Minibinder design against an LprI domain protein

The target is the lysozyme inhibitor LprI N-terminal domain-containing protein from Lichenihabitantaceae.

Target sequence: MRFIQHLFAAGFLLGGLTQAVAAPDGFIDCAKAATVDEKAICADIKLVQDDARMVTLYKVAMGLAGMGVRGDLQDGQSTWLEHRHTCKDDTTCLRTTYAARIERLQKVIDAVAARGPF

Starting binder sequence: MSLEKIKKLAKKFKGSGEDFFDVLKNILYYLLEKAKNEEEKEFLKDPIELIEEMKKLYLKIKGRKKFSKEFFEIIFEFFITFLKYYLKRQEK

Folding the sequences together gives this model.
């Protein structure tokens, strides 16, 4: 997730950012968490750390990937986000969902790193 | 140490390749040394691991692939996002 379990104990953060929708960089903006799954993630520092790791890996993979892989990454991200929404506030579902995506993204990065710039 | 000072330090090294990762890790190790309990130490391990992973990736492929400014921006944004949450927790 984004990061800091202890920092989110300050309680379901408040704070105004203007453009909150799927955040321009993909990180969850806990000040604007609106859906049930987003609120559950922001209440659990391990999930915040998972989201931060996932988004970072996604962006790195997108920057390294060629045309076909980039399209697959984008489609996979959209589908994955819809699946995450179905977890609602089920923390086990959320953790499993993040772990699976992180593993997939790491495999893409490893493959690109092993094969070179193709 | 305030968020703004840490942000300026990290940004100063953002274009320095390998050194950028070491600066970020050193800041996190400083925070780890100051951590008061096992929960804080555990919390700090994740960003250290990710930055180490990204340094290894950078070093593995920098001779074969040109890393763009965006790559370092991504790592910087991860680091700042982490610090924002970590430091806000310290204010409790």
């Amino acid at each position: 997730m984004r990061f800091i379990q202890h920092l989110f104990a300050a309680g379901f953060l408040l704070g105004g950012l203007t453009q909150a929708v799927a955040a321009p960089d993909g990180f969850i903006d806990c000040a604007k968490a609106a859906t049930v799954d987003e609120k559950a993630i922001c209440a659990d520092i391990k999930l915040v750390q998972d989201d931060a790791r996932m988004v970072t890996l996604y962006k790195v993979a997108m920057g390294l990937a060629g045309m076909g892989v980039r399209g697959d990454l984008q489609d996979g991200q959209s589908t994955w986000l819809e699946h995450r929404h179905t977890c609602k506030d089920d923390t086990t579902c959320l953790r499993t969902t993040y772990a699976a995506r992180i593993e997939r993204l790491q495999k893409v990065i490893d493959a690109v790193a092993a094969r070179g710039p193709f | 140490m305030s968020l703004e000072k840490i942000k300026k330090l990290a940004k100063k090294f953002k274009g320095s390749g390998e050194d950028f990762f070491d600066v970020l890790k050193n800041i996190l190790y400083y925070l780890l040394e100051k951590a008061k309990n096992e929960e804080e130490k555990e919390f700090l391990k994740d960003p250290i691991e990710l930055i180490e992973e990204m340094k290894k990736l950078y070093l593995k492929i920098k001779g074969r692939k040109k890393f763009s400014k965006e790559f370092f921006e991504i790592i910087f944004e991860f680091f700042i996002t982490f610090l924002k949450y970590y430091l806000k927790r310290q204010e409790k």

Every structure and every effect on binding here is a computational prediction, not a measurement.

The first design makes p.Asp46Arg in the starting binder, the initial baseline. Asp46, on helix 3, rests against target Gln49 and holds target Arg53 through a salt bridge and a backbone hydrogen bond. The prediction is a large regression from the baseline. The binder shifts and Arg46 keeps only the Gln49 contact, probably because a positive charge cannot pair with Arg53.

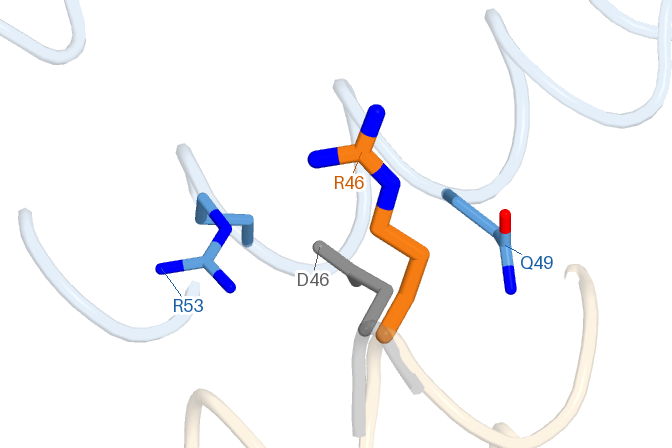
Binder p.Asp46Arg, old side chain gray and new orange, with target Gln49 and Arg53 in blue. Dashes in these pictures mark polar contacts in a single prediction; the text counts only contacts that most of the models share.

The next design replaces the same aspartate with p.Asp46Thr and adds p.Glu39Asp and p.Lys88Gly at positions without stable target contact. If these are applied, binding is expected to go down sharply. No reliable binding arrangement emerges. Losing the salt bridge is a plausible cause, though the changes cannot be separated.

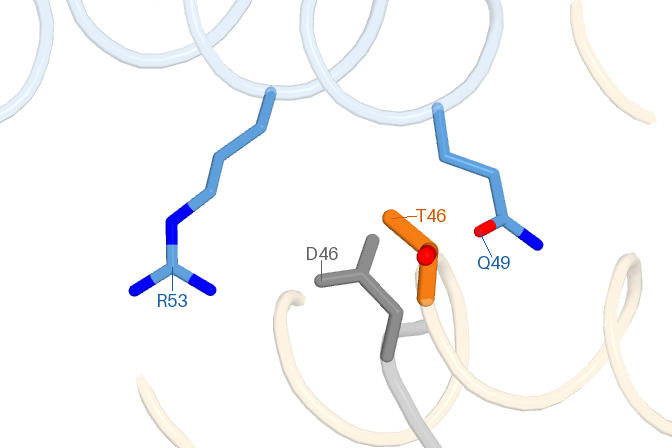
Binder p.Asp46Thr with target Gln49 and Arg53.

The changes p.Ile61Trp, p.Ile74Tyr and p.Phe78Trp enlarge three hydrophobic residues. Ile61, on helix 3, touches target Leu64 and Ala113. On helix 4, Ile74 meets target Thr56 and Lys59, and Phe78 meets target Ala52 and Thr56. Together the changes greatly lower predicted affinity. The binder cannot be placed with confidence, perhaps because the added bulk does not fit.

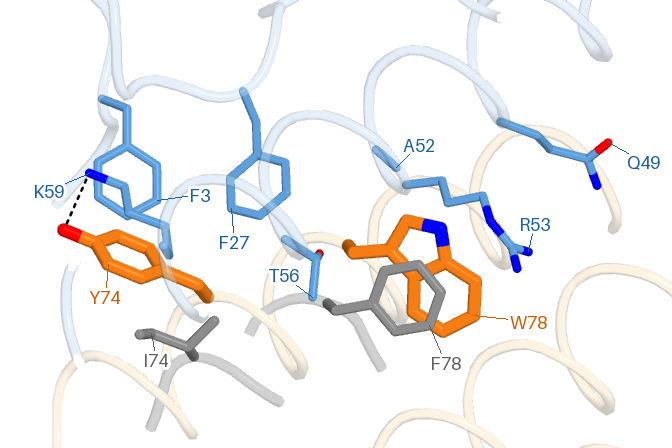
Binder p.Ile74Tyr and p.Phe78Trp with target Ala52, Thr56 and Lys59.

With p.Ile74Thr, the side chain against target Thr56 and Lys59 becomes smaller and more polar. Applied to the baseline, it disfavors modelled binding. Both contacts survive in a shifted pose, so the cost may come from burying less hydrophobic surface.

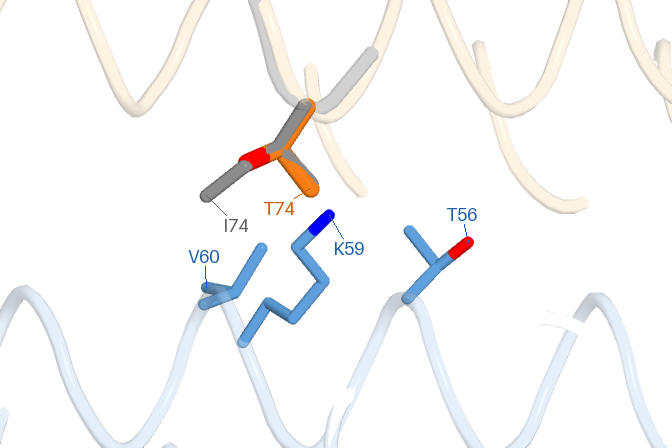
Binder p.Ile74Thr with target Thr56, Lys59 and Val60.

On helix 3, p.Lys60Ile replaces a lysine lying against target Ala113. It weakens predicted affinity considerably. Ile60 only grazes Ala113, and binder Ile61 loses it as the pose moves, while binder Phe67 gains target Gly63 and Leu64. A short, branched side chain may lack the reach needed here.

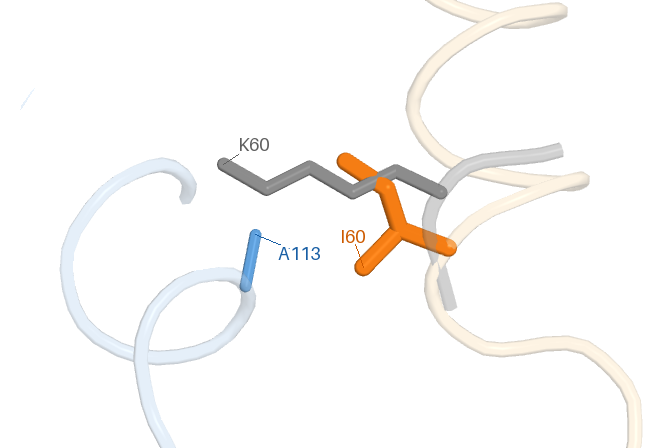
Binder p.Lys60Ile with target Ala113.

Another design combines p.Glu40Ser, p.Phe71Trp and p.Tyr86Met. Of the old residues, only Phe71 on helix 4 has a consistent partner, target Val60. With these changes, computed binding appears greatly diminished. No dependable complex forms, and crowding by the tryptophan is one possible explanation.

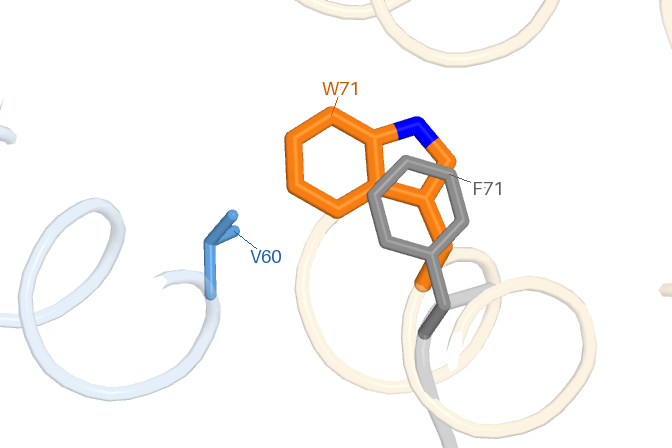
Binder p.Phe71Trp with target Val60.

Next come p.Leu57Met, p.Ile75Val and p.Tyr85Arg. Binder Leu57 sits against target Ile109, Ile75 grazes target Thr56 and Val60, and Tyr85 grazes target Ile28 and Cys30. The design is predicted to fall far behind the baseline. Met57 adds target Val60, Val75 has no lasting contact, and Arg85 reaches target Val48 and the Ile28 backbone. In the shifted pose binder Phe67 gains contacts, but binder Arg64 loses its hydrogen bond to target Ala113 and binder Ile74 leaves target Thr56. Those losses may outweigh the gains.

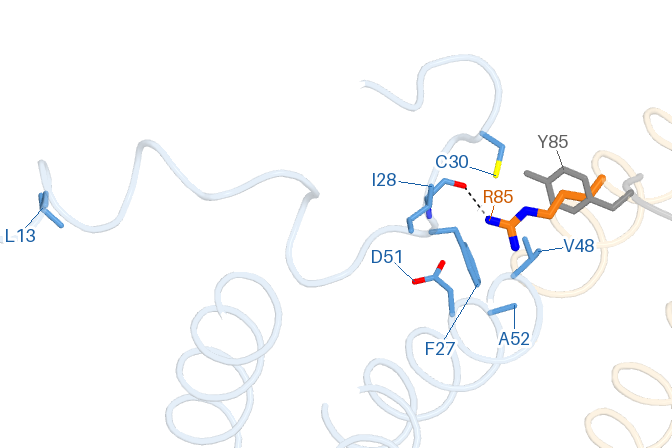
Binder p.Tyr85Arg with target Ile28, Cys30 and Val48.

The changes p.Asp46Thr, p.Leu57Phe and p.Phe78Arg alter the binder's partners for target Arg53, Ile109, and the Ala52 and Thr56 patch, respectively. If they are made, predicted binding drops steeply. The binder finds no convincing position. Removing an acid and adding an arginine near target Arg53 could both contribute.

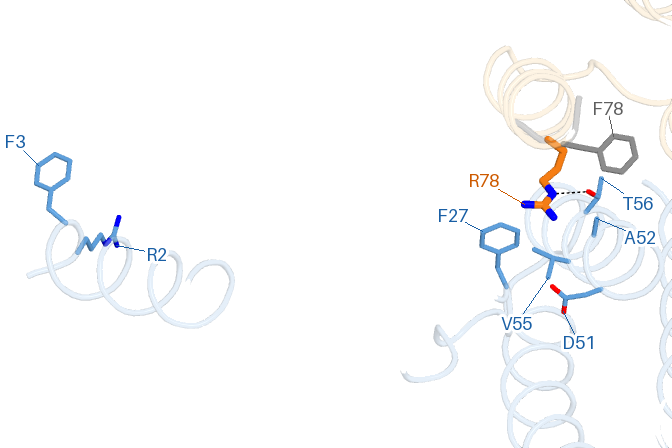
Binder p.Phe78Arg with target Phe27, Ala52 and Thr56.

The following design carries p.Glu39His, p.Phe43Tyr and p.Lys84Val. Phe43, on helix 3, touches target Ile45 and Gln49, with a backbone hydrogen bond to the latter. Binder Glu39 and Lys84 have no regular target partner. The combination lowers expected affinity by a wide margin. Tyr43 keeps the old contacts, and a shift brings binder Phe67 onto target Leu64. The contacts do not explain the loss.

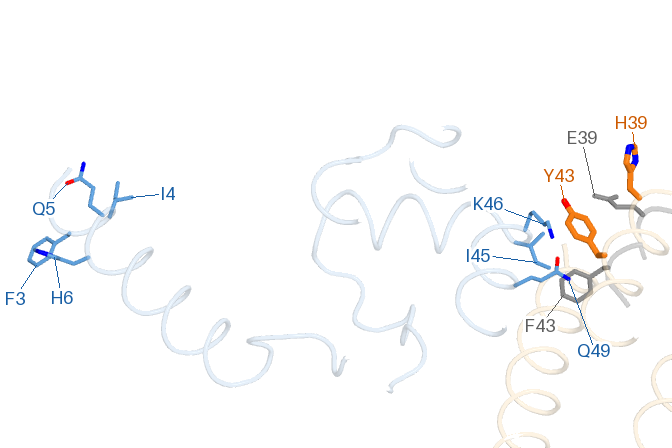
Binder p.Phe43Tyr and p.Glu39His with target Ile45, Lys46 and Gln49.

Taken alone, p.Phe43Tyr adds a hydroxyl to the ring beside target Ile45 and Gln49. Applied to the baseline, it favors predicted binding and is carried forward as the new baseline. Tyr43 keeps Ile45 and the hydrogen bond but no longer packs against Gln49, and binder Phe67 settles onto target Gly63 and Leu64. The new seating may help, although similar Phe67 contacts occur in poorer designs. The previous loss therefore seems to involve p.Glu39His, p.Lys84Val or both.

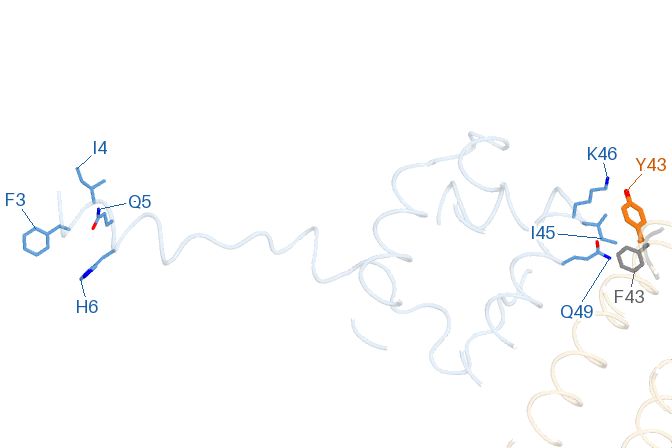
Binder p.Phe43Tyr with target Ile45, Lys46 and Gln49.

On helix 3, p.Leu50Gly removes a side chain lying across target Arg53 and Thr56. It severely weakens modelled affinity. No trustworthy pose remains, probably because glycine leaves a gap in the interface and destabilizes the helix.

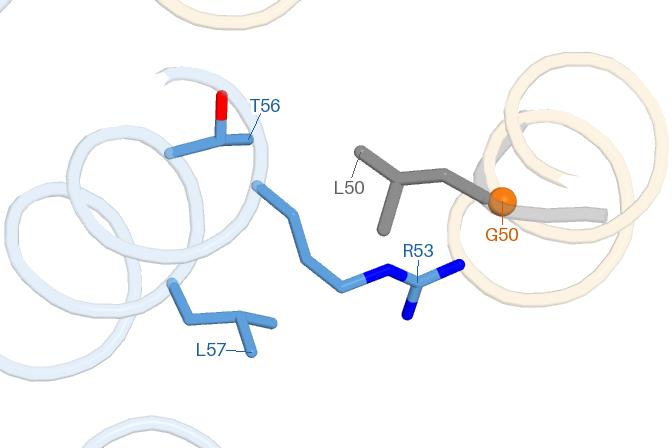
Binder p.Leu50Gly, laid onto the earlier design's pose, with target Arg53, Thr56 and Leu57.

The same leucine is replaced in p.Leu50Arg, alongside p.Glu70Asp and p.Phe71Leu. Glu70 brushes target Gly63, and Phe71 rests on target Val60. With all three present, predicted binding appears much diminished. Arg50 puts a positive charge beside target Arg53, which loses its salt bridge to binder Asp46. Asp70 has no stable contact and Leu71 hardly reaches Val60. Binder Arg64 and Phe78 also lose their links to target Ala113 and Thr56, respectively. Repulsion and thinner packing may share the blame.

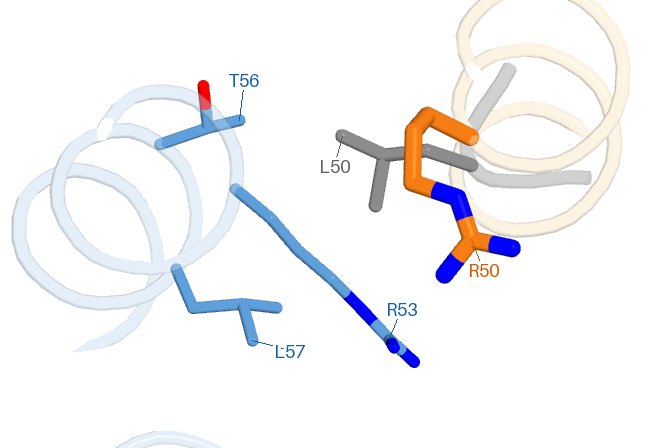
Binder p.Leu50Arg with target Arg53, Thr56 and Leu57.

The changes p.Ile61Trp, p.Glu70Gln and p.Tyr85Val replace residues that touch target Ala113, Gly63 (lightly) and Val48, respectively. The computed result is a major regression. The complex is no longer confidently placed, as in the other design containing Trp61. Excess bulk there or loss of the Tyr85 ring could be responsible, but neither is tested alone.

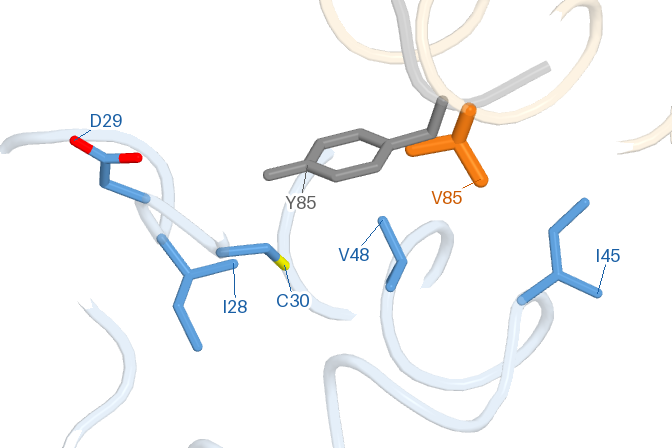
Binder p.Tyr85Val with target Ile28, Cys30 and Val48.

By itself, p.Phe78Trp enlarges the ring over target Ala52 and Thr56. If it is applied, binding is predicted to go down substantially. Trp78 keeps Ala52 but trades Thr56 for target Phe27, and binder Phe67 lifts off target Gly63 and Leu64. The larger ring seems to disturb how helix 4 lies on the target.

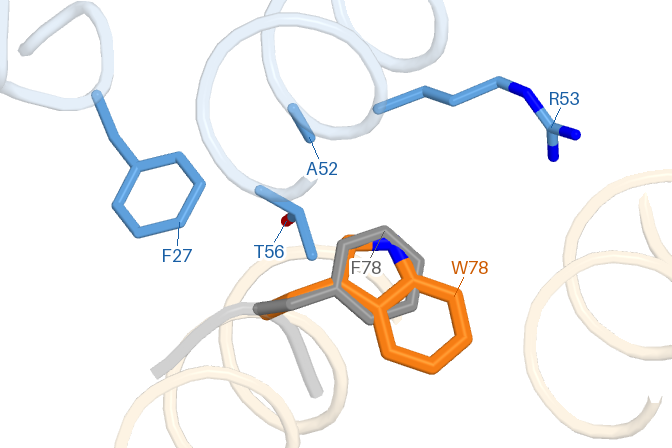
Binder p.Phe78Trp with target Phe27, Ala52, Arg53 and Thr56.

At the binder's C-terminus, p.Lys92Gln neutralizes a lysine with no persistent target contact. It keeps predicted affinity about the same and is not retained. Gln92 has no partner either, which likely explains the indifference.

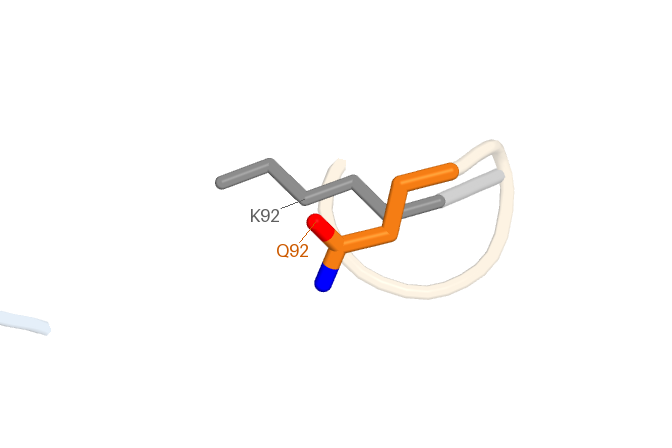
Binder p.Lys92Gln, with no target residue close enough to draw.

Along helix 3, p.Tyr43Ile, p.Glu49Lys and p.Leu50Phe come together. Tyr43 contacts target Ile45 and Gln49, Glu49 skims target Arg53, and Leu50 covers target Arg53 and Thr56. The set favors modelled binding and becomes the baseline. Ile43 preserves the tyrosine's contacts, Lys49 makes no lasting ones, and Phe50 keeps the leucine's while adding target Leu57. Target Arg53 gains packing from binder Phe78 but loses its salt bridge to binder Glu53. Broader coverage by Phe50 is a plausible reason, though no single change can be credited.

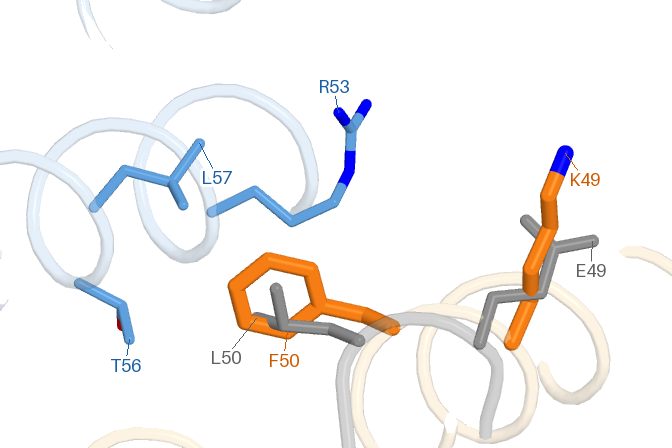
Binder p.Leu50Phe and p.Glu49Lys with target Arg53, Thr56 and Leu57.

In another design, p.Lys11Glu and p.Lys25Ile alter residues outside the interface on helices 1 and 2, while p.Asp46Glu lengthens the acid facing target Gln49 and Arg53. In their presence, predicted binding appears essentially unaffected, and the baseline stays. Glu46 keeps both the packing and the salt bridge, suggesting that charge matters more than length here.

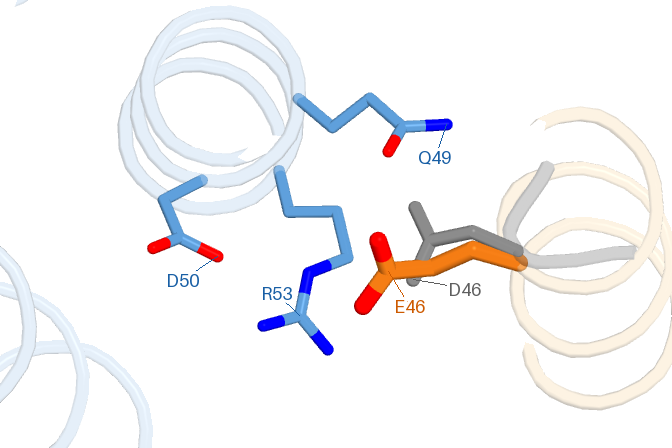
Binder p.Asp46Glu with target Gln49, Asp50 and Arg53.

The best design overall differs from the start by p.Phe43Ile, p.Glu49Lys and p.Leu50Phe. It is predicted to bind better than the start, with a confidently modelled interface.

Final binder sequence: MSLEKIKKLAKKFKGSGEDFFDVLKNILYYLLEKAKNEEEKEILKDPIKFIEEMKKLYLKIKGRKKFSKEFFEIIFEFFITFLKYYLKRQEK

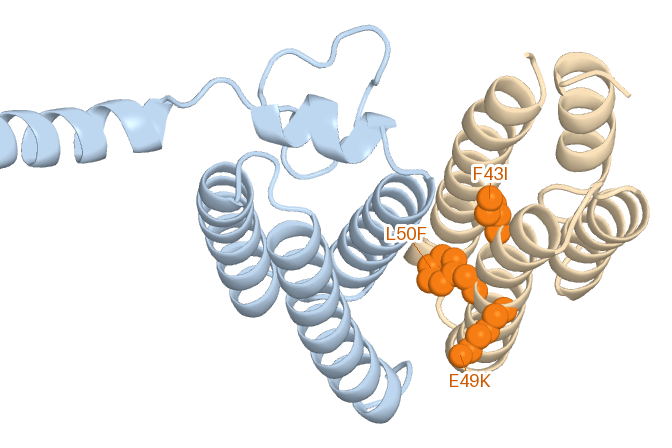
The final complex, target pale blue and binder pale orange, with side chains that differ from the start as orange spheres.

The predictions favor a binder that lays the largely hydrophobic faces of helices 3 and 4 along the target's helical surface from Ile45 to Leu64. Around target Arg53, they favor an acid at binder position 46, either Asp or Glu, and a substantial hydrophobic residue at 50, Phe in the best design. Binder position 43 accepts Phe, Tyr or Ile against target Ile45, with Tyr preferred to Phe when compared directly. Beside target Thr56, Ile is favored over Thr at binder position 74, and Phe over Trp at 78.

The outer contacts are less directly tested. On one side, binder Phe67 and Phe71 cover target Val60, binder Leu57 and Ile61 meet target Ile109 and Leu64, and binder Arg64 bonds to the target backbone at Val112 and Ala113. On the other, binder Tyr85 bonds to the target backbone at Ile28 and Cys30. The predictions argue against positive charge at binder positions 46 or 50, glycine at 50, isoleucine in place of Lys60, and tryptophan at 78. Tryptophan at 61 or 71 is also suspect, although, like arginine at 50, it appears only alongside other changes.